# Minibinder variants against 1,2-dihydroxy-3-keto-5-methylthiopentene dioxygenase

The surface covered by the binder ran along the target's C-terminal helix and spread onto neighboring loops and a second helix, mixing exposed leucines with polar and charged side chains. The target was 1,2-dihydroxy-3-keto-5-methylthiopentene dioxygenase from Enterobacterales, and the binder was a helical minibinder of 89 residues.

Target sequence: MAYLLKMSVENSSRIYLRTTDDEIIAEELRPYHVLFFHEEDILVADKASSPCCTLAERIKQRIPELNTYFVESSAVQVNANDPTALSLAAQSRAQYYQEHTHDENEAWFFQHGQAAFYLRLREYVYAIICTAGDFICVPGKTRHWFDAGAIPAFSGLRFYLTMNAPVISGDDIALRYPQIEHLYSLITLETVL

Starting binder: DYPAAKAFLEEFWKEGLDLFLYVKEFGTPQELKMTYDGLMRMEDLFIKLIERAIRQTSDPKIIEELQELIKLVEDSAGHIRRIYEEYLQ

This is the structural model for those sequences.
Amino acid sequence: MAYLLKMSVENSSRIYLRTTDDEIIAEELRPYHVLFFHEEDILVADKASSPCCTLAERIKQRIPELNTYFVESSAVQVNANDPTALSLAAQSRAQYYQEHTHDENEAWFFQHGQAAFYLRLREYVYAIICTAGDFICVPGKTRHWFDAGAIPAFSGLRFYLTMNAPVISGDDIALRYPQIEHLYSLITLETVL
Amino acid sequence: DYPAAKAFLEEFWKEGLDLFLYVKEFGTPQELKMTYDGLMRMEDLFIKLIERAIRQTSDPKIIEELQELIKLVEDSAGHIRRIYEEYLQ
Repeated sequence: MAYLLKMSVENSSRIYLRTTDDEIIAEELRPYHVLFFHEEDILVADKASSPCCTLAERIKQRIPELNTYFVESSAVQVNANDPTALSLAAQSRAQYYQEHTHDENEAWFFQHGQAAFYLRLREYVYAIICTAGDFICVPGKTRHWFDAGAIPAFSGLRFYLTMNAPVISGDDIALRYPQIEHLYSLITLETVL
Repeated sequence: DYPAAKAFLEEFWKEGLDLFLYVKEFGTPQELKMTYDGLMRMEDLFIKLIERAIRQTSDPKIIEELQELIKLVEDSAGHIRRIYEEYLQ
């Protein structure tokens, strides 16, 4: 289930919107040209109807603009009982949990697990947890960071136009926002209060 | 629902402490700082949610229960804070 948290860029304790509604998430992000949608049927059709139609091909049929994109399959499952794997995951997390930009659009479609995208859009920071069936495309030059947690477990397809490295902004803004392990906890506490 | 809120907060801080101690033993200093800062931010956010709930009621019994939840959050986060301060020395 996707989750969006809309926060002030100046104060992460000021929350303007909390939602798990895919249509509200898509509409909130539309003014910034961030494309988001949920499509569970793309996942399910894989076995029954596609000896020759890959998941990437099904997504490109839905979004023809992706036909010019490179596609990379990514799967990360960190064993919580393996200290070496946890240390490597920590280094990767520190790398991606820094505000950065890409020159070109980058998109993800999630097959399993979850990860969070944090988008700095004008006066807001949006935290979006993506899960299985979620698609997100972040426009080039968007200031953002990413979190898969202390014990990463996700898989999906990455669509991209260039192999260029991200440009680190040097702003430590990411350190002032809730990490993925805690994003759902805020809605849970509010519900039980 | 005080019992549900209390049970949730107890579980959150138990899991948070367990993760913090695991990262302290096996993680990098940078990962530990990120985990610590995240838990401290959750303390602030939880207290603000509970304080909002206090402002929305006039029932003295409910206010007392919500103040107990604030103390639970502060004590749990304080325990982690003390461990991290010792680690930095």

All complexes were modeled, and the binding outcomes were predicted from them rather than measured.

## Step 1: K48E

The binder carrying K48E far outperformed the starting design in predicted binding. The start had no reliable placement on the target, whereas the variant docked with E48, on helix 2, grazing target S13. Reversing the charge may have relieved repulsion near target R14. K48E was kept.

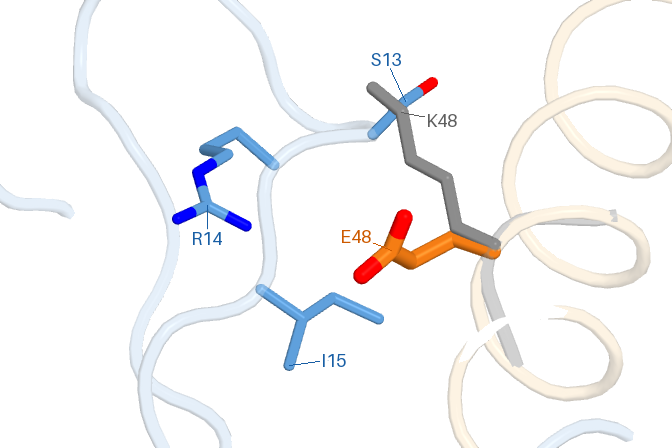
K48E near target S13, R14 and I15, with the old binder overlaid on the new pose (old side chain gray, new orange, target residues blue). Dashes in these pictures mark polar contacts in a single prediction; only those that persist from model to model count as bonds in the text.

## Step 2: A5L and F8S

Here A5L and F8S were examined, and predicted binding was greatly diminished. On helix 1, A5 had rested against target L193, and F8 against target S185, T188 and L189. The variant had no dependable pose, perhaps through crowding at position 5 or loss of the aromatic ring. Both were dropped.

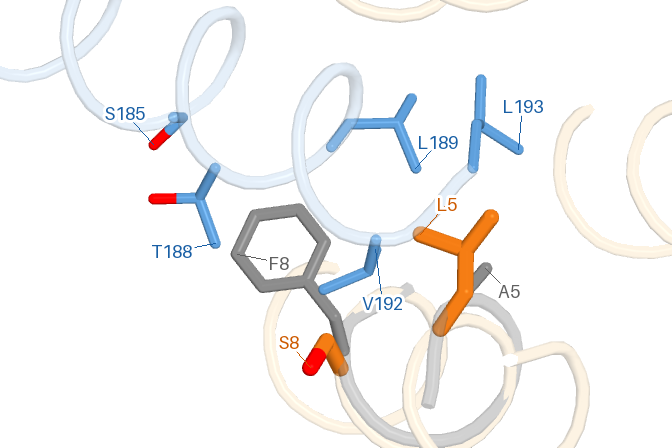
A5L and F8S on the earlier pose, with target S185, T188, L189, V192 and L193.

## Step 3: L69R

Versus the best design so far, L69R was predicted to bind far worse. L69, on helix 3, had only brushed target L193, so the loss of a clear pose may reflect arginine disturbing the binder's own hydrophobic packing. Leucine stayed.

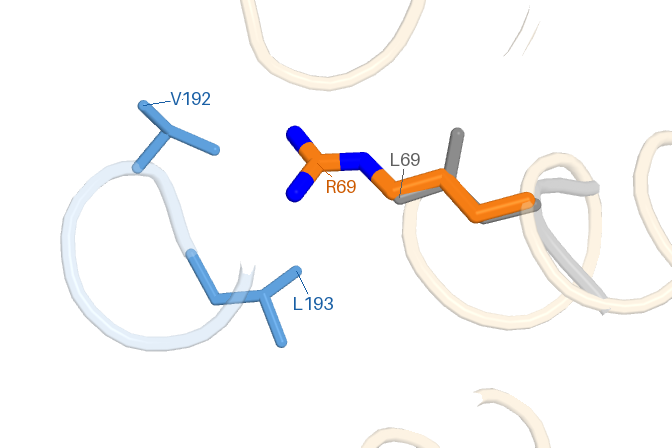
L69R on the earlier pose, near target V192 and L193.

## Step 4: L45V

L45V against the best design so far gave a large predicted advantage to the existing design. L45, on helix 2, had nestled among target S13, I15, P178 and L186. Valine is shorter and less suited to helices, either of which might explain why this variant did not dock convincingly. It was discarded.

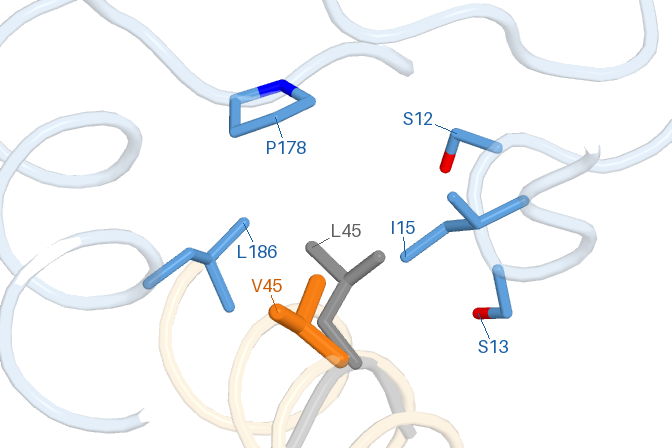
L45V on the earlier pose, with target S13, I15, P178 and L186.

## Step 5: L49V and I50Y

The predicted effect of L49V with I50Y on binding was strongly negative. On helix 2, L49 had leaned on target L189, while I50 had skimmed target L193. Shrinking one and enlarging the other may have spoiled the fit to these leucines. No credible pose remained, and neither was kept.

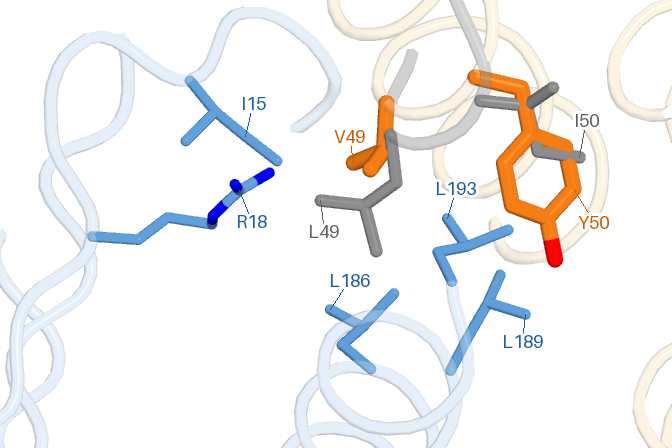
L49V and I50Y on the earlier pose, facing target L186, L189 and L193.

## Step 6: E48D and L49R

The binder carrying E48D and L49R fell far short of the best design so far in predicted binding. The pair shortened the acid beside target S13 and put a charge where leucine had met target L189. Either could have cost the variant its defined pose, and both were dropped.

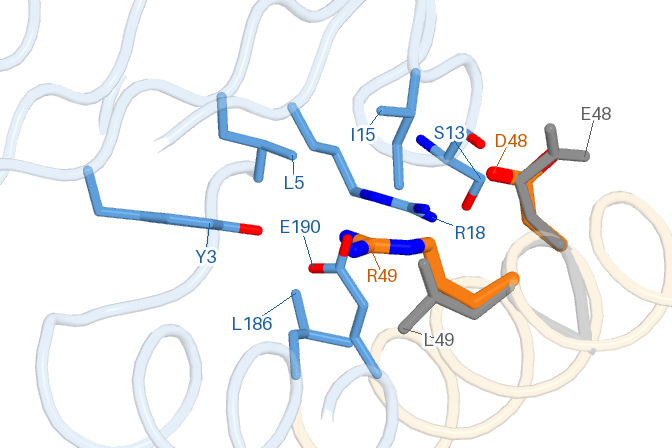
E48D and L49R on the earlier pose, with target S13, I15, R18, L186 and E190.

## Step 7: L45M

L45M was examined next, and modeled binding dropped sharply. The binder shifted, with M45 lying against target Y184 instead of S13, I15, P178 and L186. The longer, unbranched methionine apparently fitted that site poorly despite being hydrophobic. L45 was retained.

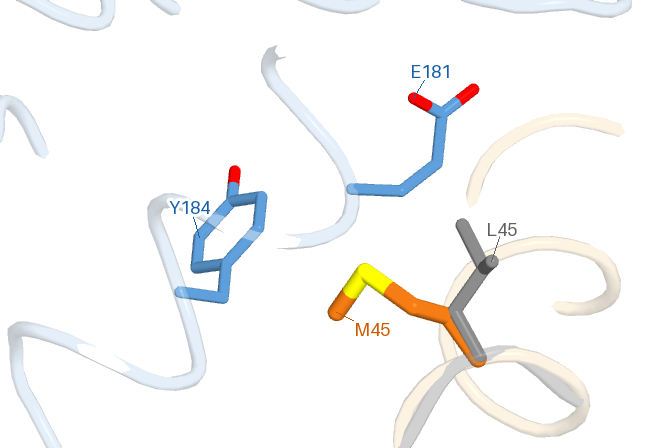
L45M near target E181 and Y184, with the old binder overlaid on the new pose.

## Step 8: D1G and I62Y

Versus the best design so far, D1G with I62Y was predicted to bind far better. At the binder's N-terminus, G1 preserved the backbone hydrogen bond that D1 had made to target V192. On helix 3, Y62 lightly touched target L193, where I62 had made no lasting contact. These small differences did not explain so large a gain. Both mutations were carried forward.

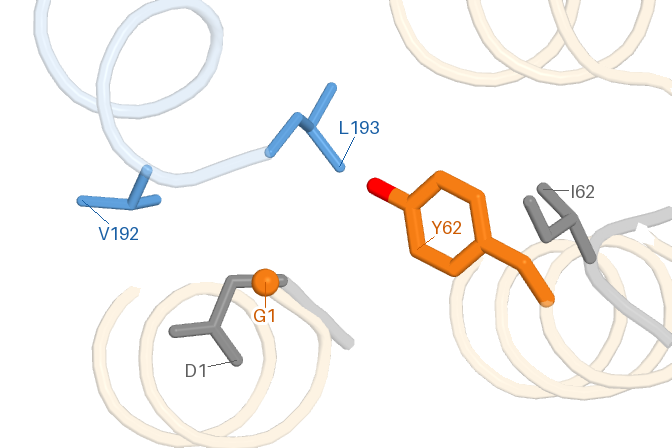
D1G and I62Y beside target V192 and L193.

## Step 9: F8N and M42Y

Comparing F8N plus M42Y with the best design so far gave the latter a large predicted advantage. N8 only grazed target S185, T188 and L189, which F8 had covered. On helix 2, M42 had contacted target H182 and L186; Y42 traded L186 for P178 and hydrogen-bonded to H182, while binder R41 lost P178. The new contacts seemingly did not repay the lost packing, and the pair was dropped.

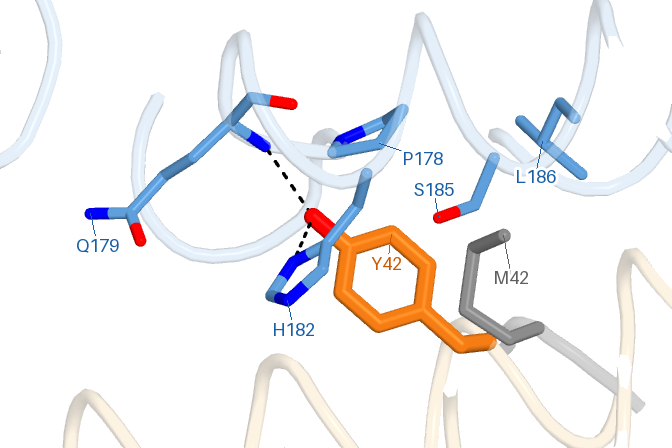
M42Y among target P178, Q179, H182, S185 and L186.

## Step 10: A4F, R41Y and I50F

The computed effect of A4F, R41Y and I50F on binding was strongly negative. F4 still met target V192, and F50 pressed more fully on target L189 and L193. On helix 2, R41 had hydrogen-bonded to the backbone of target L175 and R176 and lain along R176, Y177 and P178; Y41 kept only the packing against R176. Those losses or the added bulk could have been responsible. None was kept.

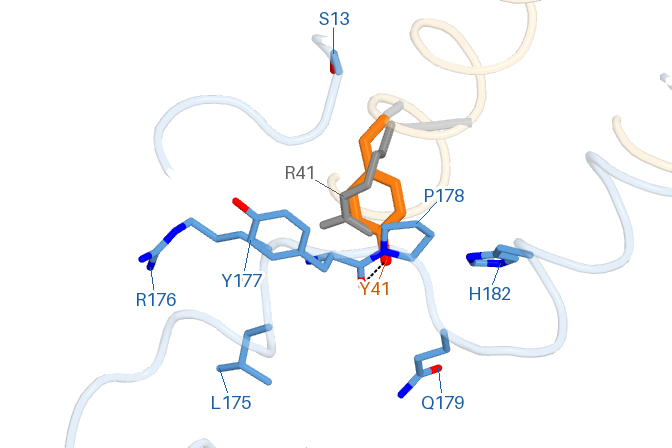
R41Y beside target L175, R176, Y177 and P178.

## Step 11: F12L and L49F

The binder carrying F12L and L49F greatly underperformed the best design so far in predicted binding. F12, on helix 1, had covered target H182 and S185, and L49 had sat among target R18, L186 and L189. The variant found no reliable placement, possibly from too little bulk at one site or too much at the other, and was set aside.

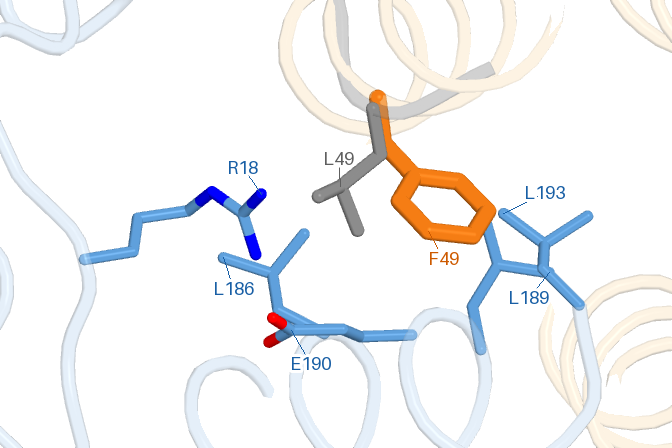
L49F on the earlier pose, with target R18, L186, L189, E190 and L193.

## Step 12: R41L and L45V

Here R41L and L45V were examined, and predicted binding was essentially unaffected. L41 kept arginine's packing without its hydrogen bonds, and V45 reached only target S13 and L186. Binder Y22, T28 and E31 gained contacts with target A80, S87 and A90, respectively, perhaps offsetting losses along helix 2. Valine, costly in step 4, was thus tolerated in this setting, but the pair was not adopted.

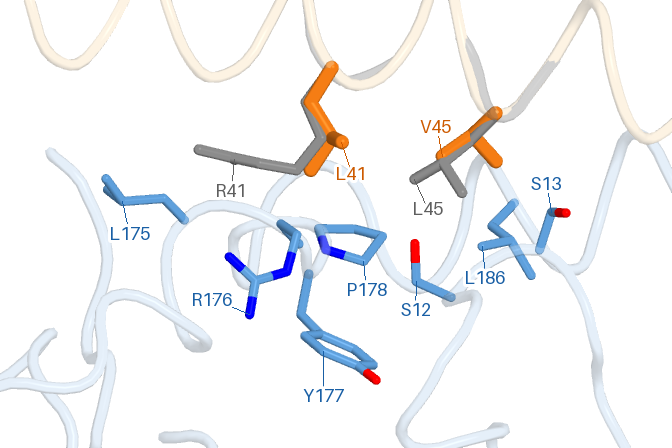
R41L and L45V near target S13, R176, Y177, P178 and L186, with the old binder overlaid on the new pose.

## Step 13: A5M, L9W and M42H

Versus the best design so far, the variant with A5M, L9W and M42H was predicted to bind far worse. A5 had grazed the target's C-terminal end, L9 had met target L189, and M42 had spanned target H182 and L186. Crowding on helix 1 or a more polar residue 42 might explain why no clear pose emerged. All were discarded.

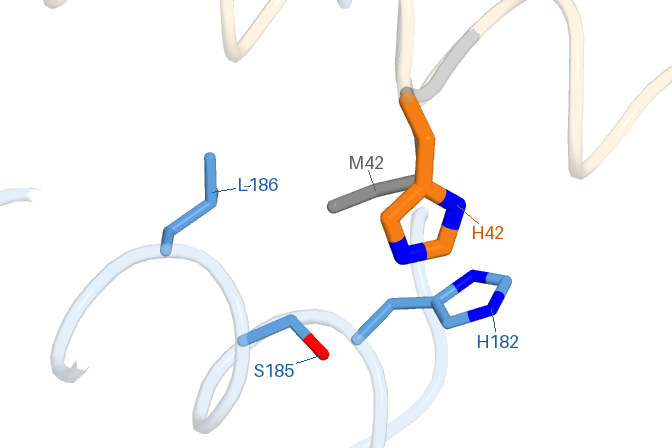
M42H on the earlier pose, with target H182, S185 and L186.

## Step 14: G1L and L45N

G1L plus L45N against the best design so far was roughly a tie in predicted binding. L1 exchanged the backbone hydrogen bond for packing against target V192 and L193, while N45 retained only target L186. The mutations may have offset each other, or position 45 may have mattered less in this design. Neither was carried forward.

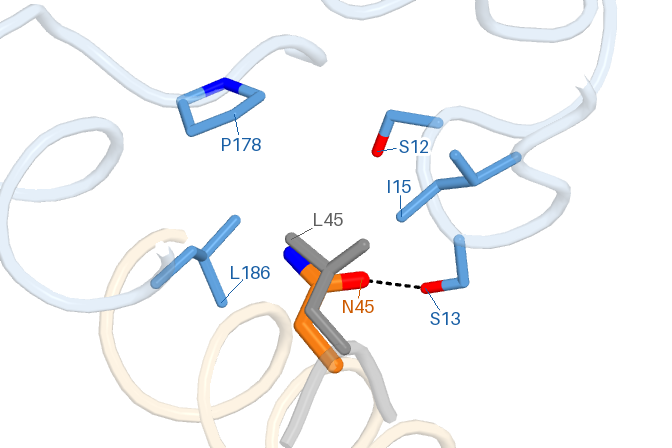
L45N among target S12, S13, I15, P178 and L186.

## Step 15: F8A and R52M

The predicted effect of F8A with R52M on binding was positive. A8 gave up the ring's packing and merely brushed target T188. On helix 2, R52 had sat near the like charge of target R18, whereas neutral M52 packed against it. Relief of that repulsion plausibly outweighed the lost contacts, though neither mutation was tested alone. Both were kept.

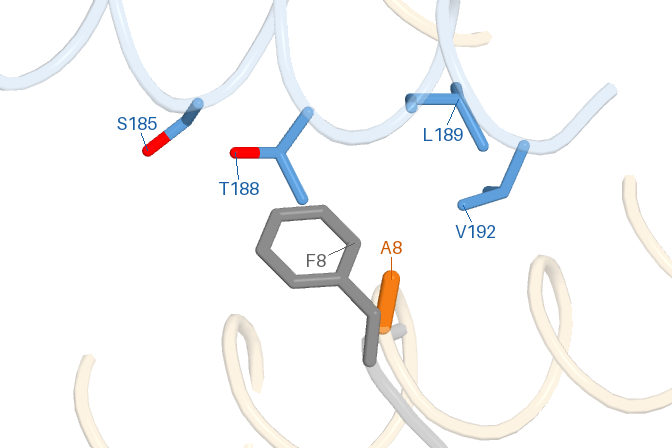
F8A facing target S185, T188, L189 and V192.

## Step 16: A8F, E31G and M52R

The binder carrying A8F, E31G and M52R outperformed the best design so far in predicted binding. F8 regained target S185, T188 and L189. On helix 2, G31 grazed target A90, where E31 had lacked a steady partner. The pose shifted: residue 52 left target R18 to hydrogen-bond with S13 and lie against R14 despite their like charges, and binder L19 gained target A150, I151 and E181.

All three were kept. Because two reversed step 15, E31G alone separated this design from the lower-ranked one of step 8. Removing that acidic side chain may have let the binder settle differently.

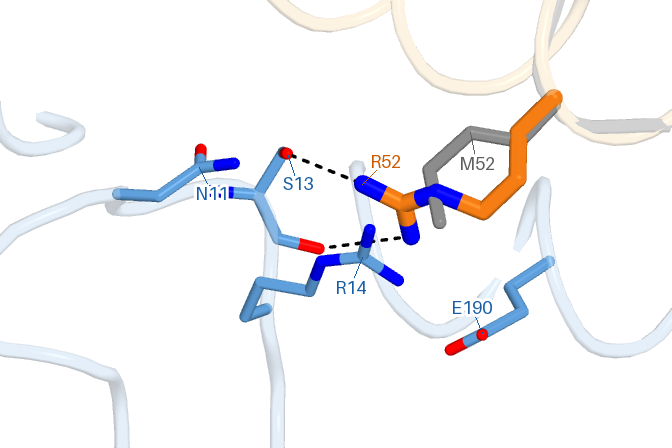
M52R near target N11, S13, R14 and E190, with the old binder overlaid on the new pose.

## Step 17: Q30I

Q30I was examined, and modeled binding was about unchanged. On helix 2, Q30 had rested on target A94, and I30 rested on target A90 instead. One small nonpolar contact apparently substituted for another. Q30 stayed.

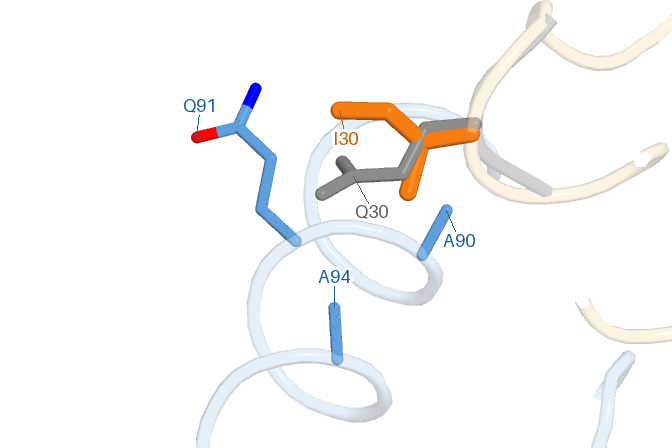
Q30I beside target A90, Q91 and A94.

## Step 18: A7N, F26E and Q30A

Versus the best design so far, the variant with A7N, F26E and Q30A was predicted to bind about equally well. Position 7 had no steady target contact either way. Late in helix 1, F26 had covered target N81, whereas E26 only skimmed target L86. A30 lost target A94, and binder Y22 lost its hydrogen bond to target N81. This edge seemed forgiving, but the mutations were not adopted.

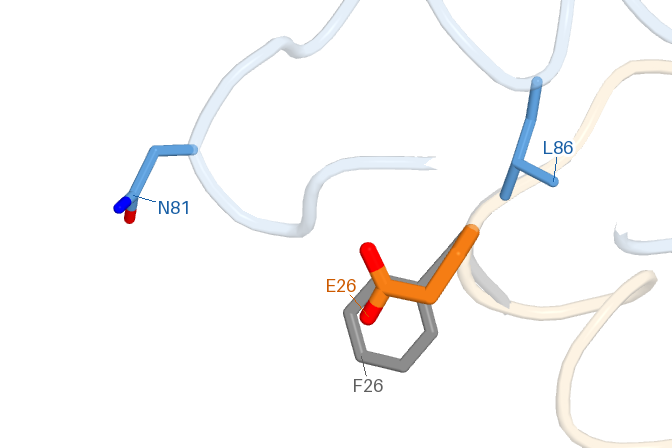
F26E near target N81 and L86.

## The best design and what the predictions favored

The design from step 16 was the best overall. It carried D1G, E31G, K48E and I62Y, had a confidently modeled interface, and was predicted to bind far better than the start.

Final binder: GYPAAKAFLEEFWKEGLDLFLYVKEFGTPQGLKMTYDGLMRMEDLFIELIERAIRQTSDPKYIEELQELIKLVEDSAGHIRRIYEEYLQ

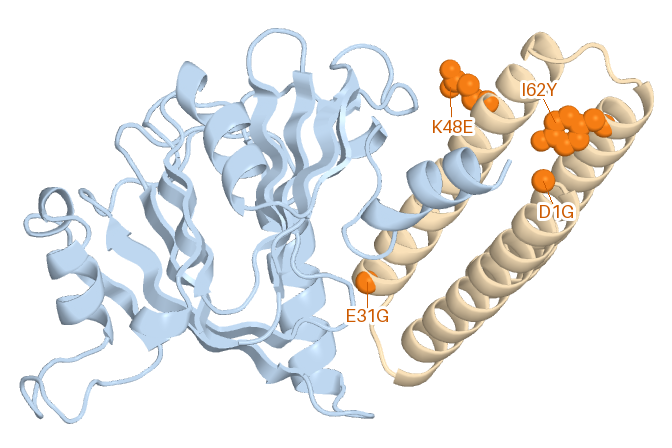
The final complex, with the target pale blue, the binder pale orange and side chains that differ from the start as orange spheres.

The predictions favored a hydrophobic binder face of F8, L9, F12, M42, L45, F46, L49 and I50 over the patch around target H182, S185, L186 and L189. Polar groups bordered it: binder E48 and R52 hydrogen-bonded to the loop around target S13, R41 to the backbone of target L175 and Y177, and G1 to that of target V192. Binder L19 and Y22 extended the interface to target I151.

The clearest individual preferences were glutamate over lysine at binder position 48, glycine over glutamate at 31 and leucine over arginine at 69. G1 and Y62 were supported only as a pair. Leucine was the safest residue at 45, although valine and asparagine were tolerated in later combinations, as was the loss of F8 or R41. Positions 7, 26 and 30 appeared permissive.

The predictions argued against methionine at 45 and against every combination that enlarged A5, replaced M42 or L49, or put an aromatic ring at 50, although no single mutation in those combinations could be assigned the blame.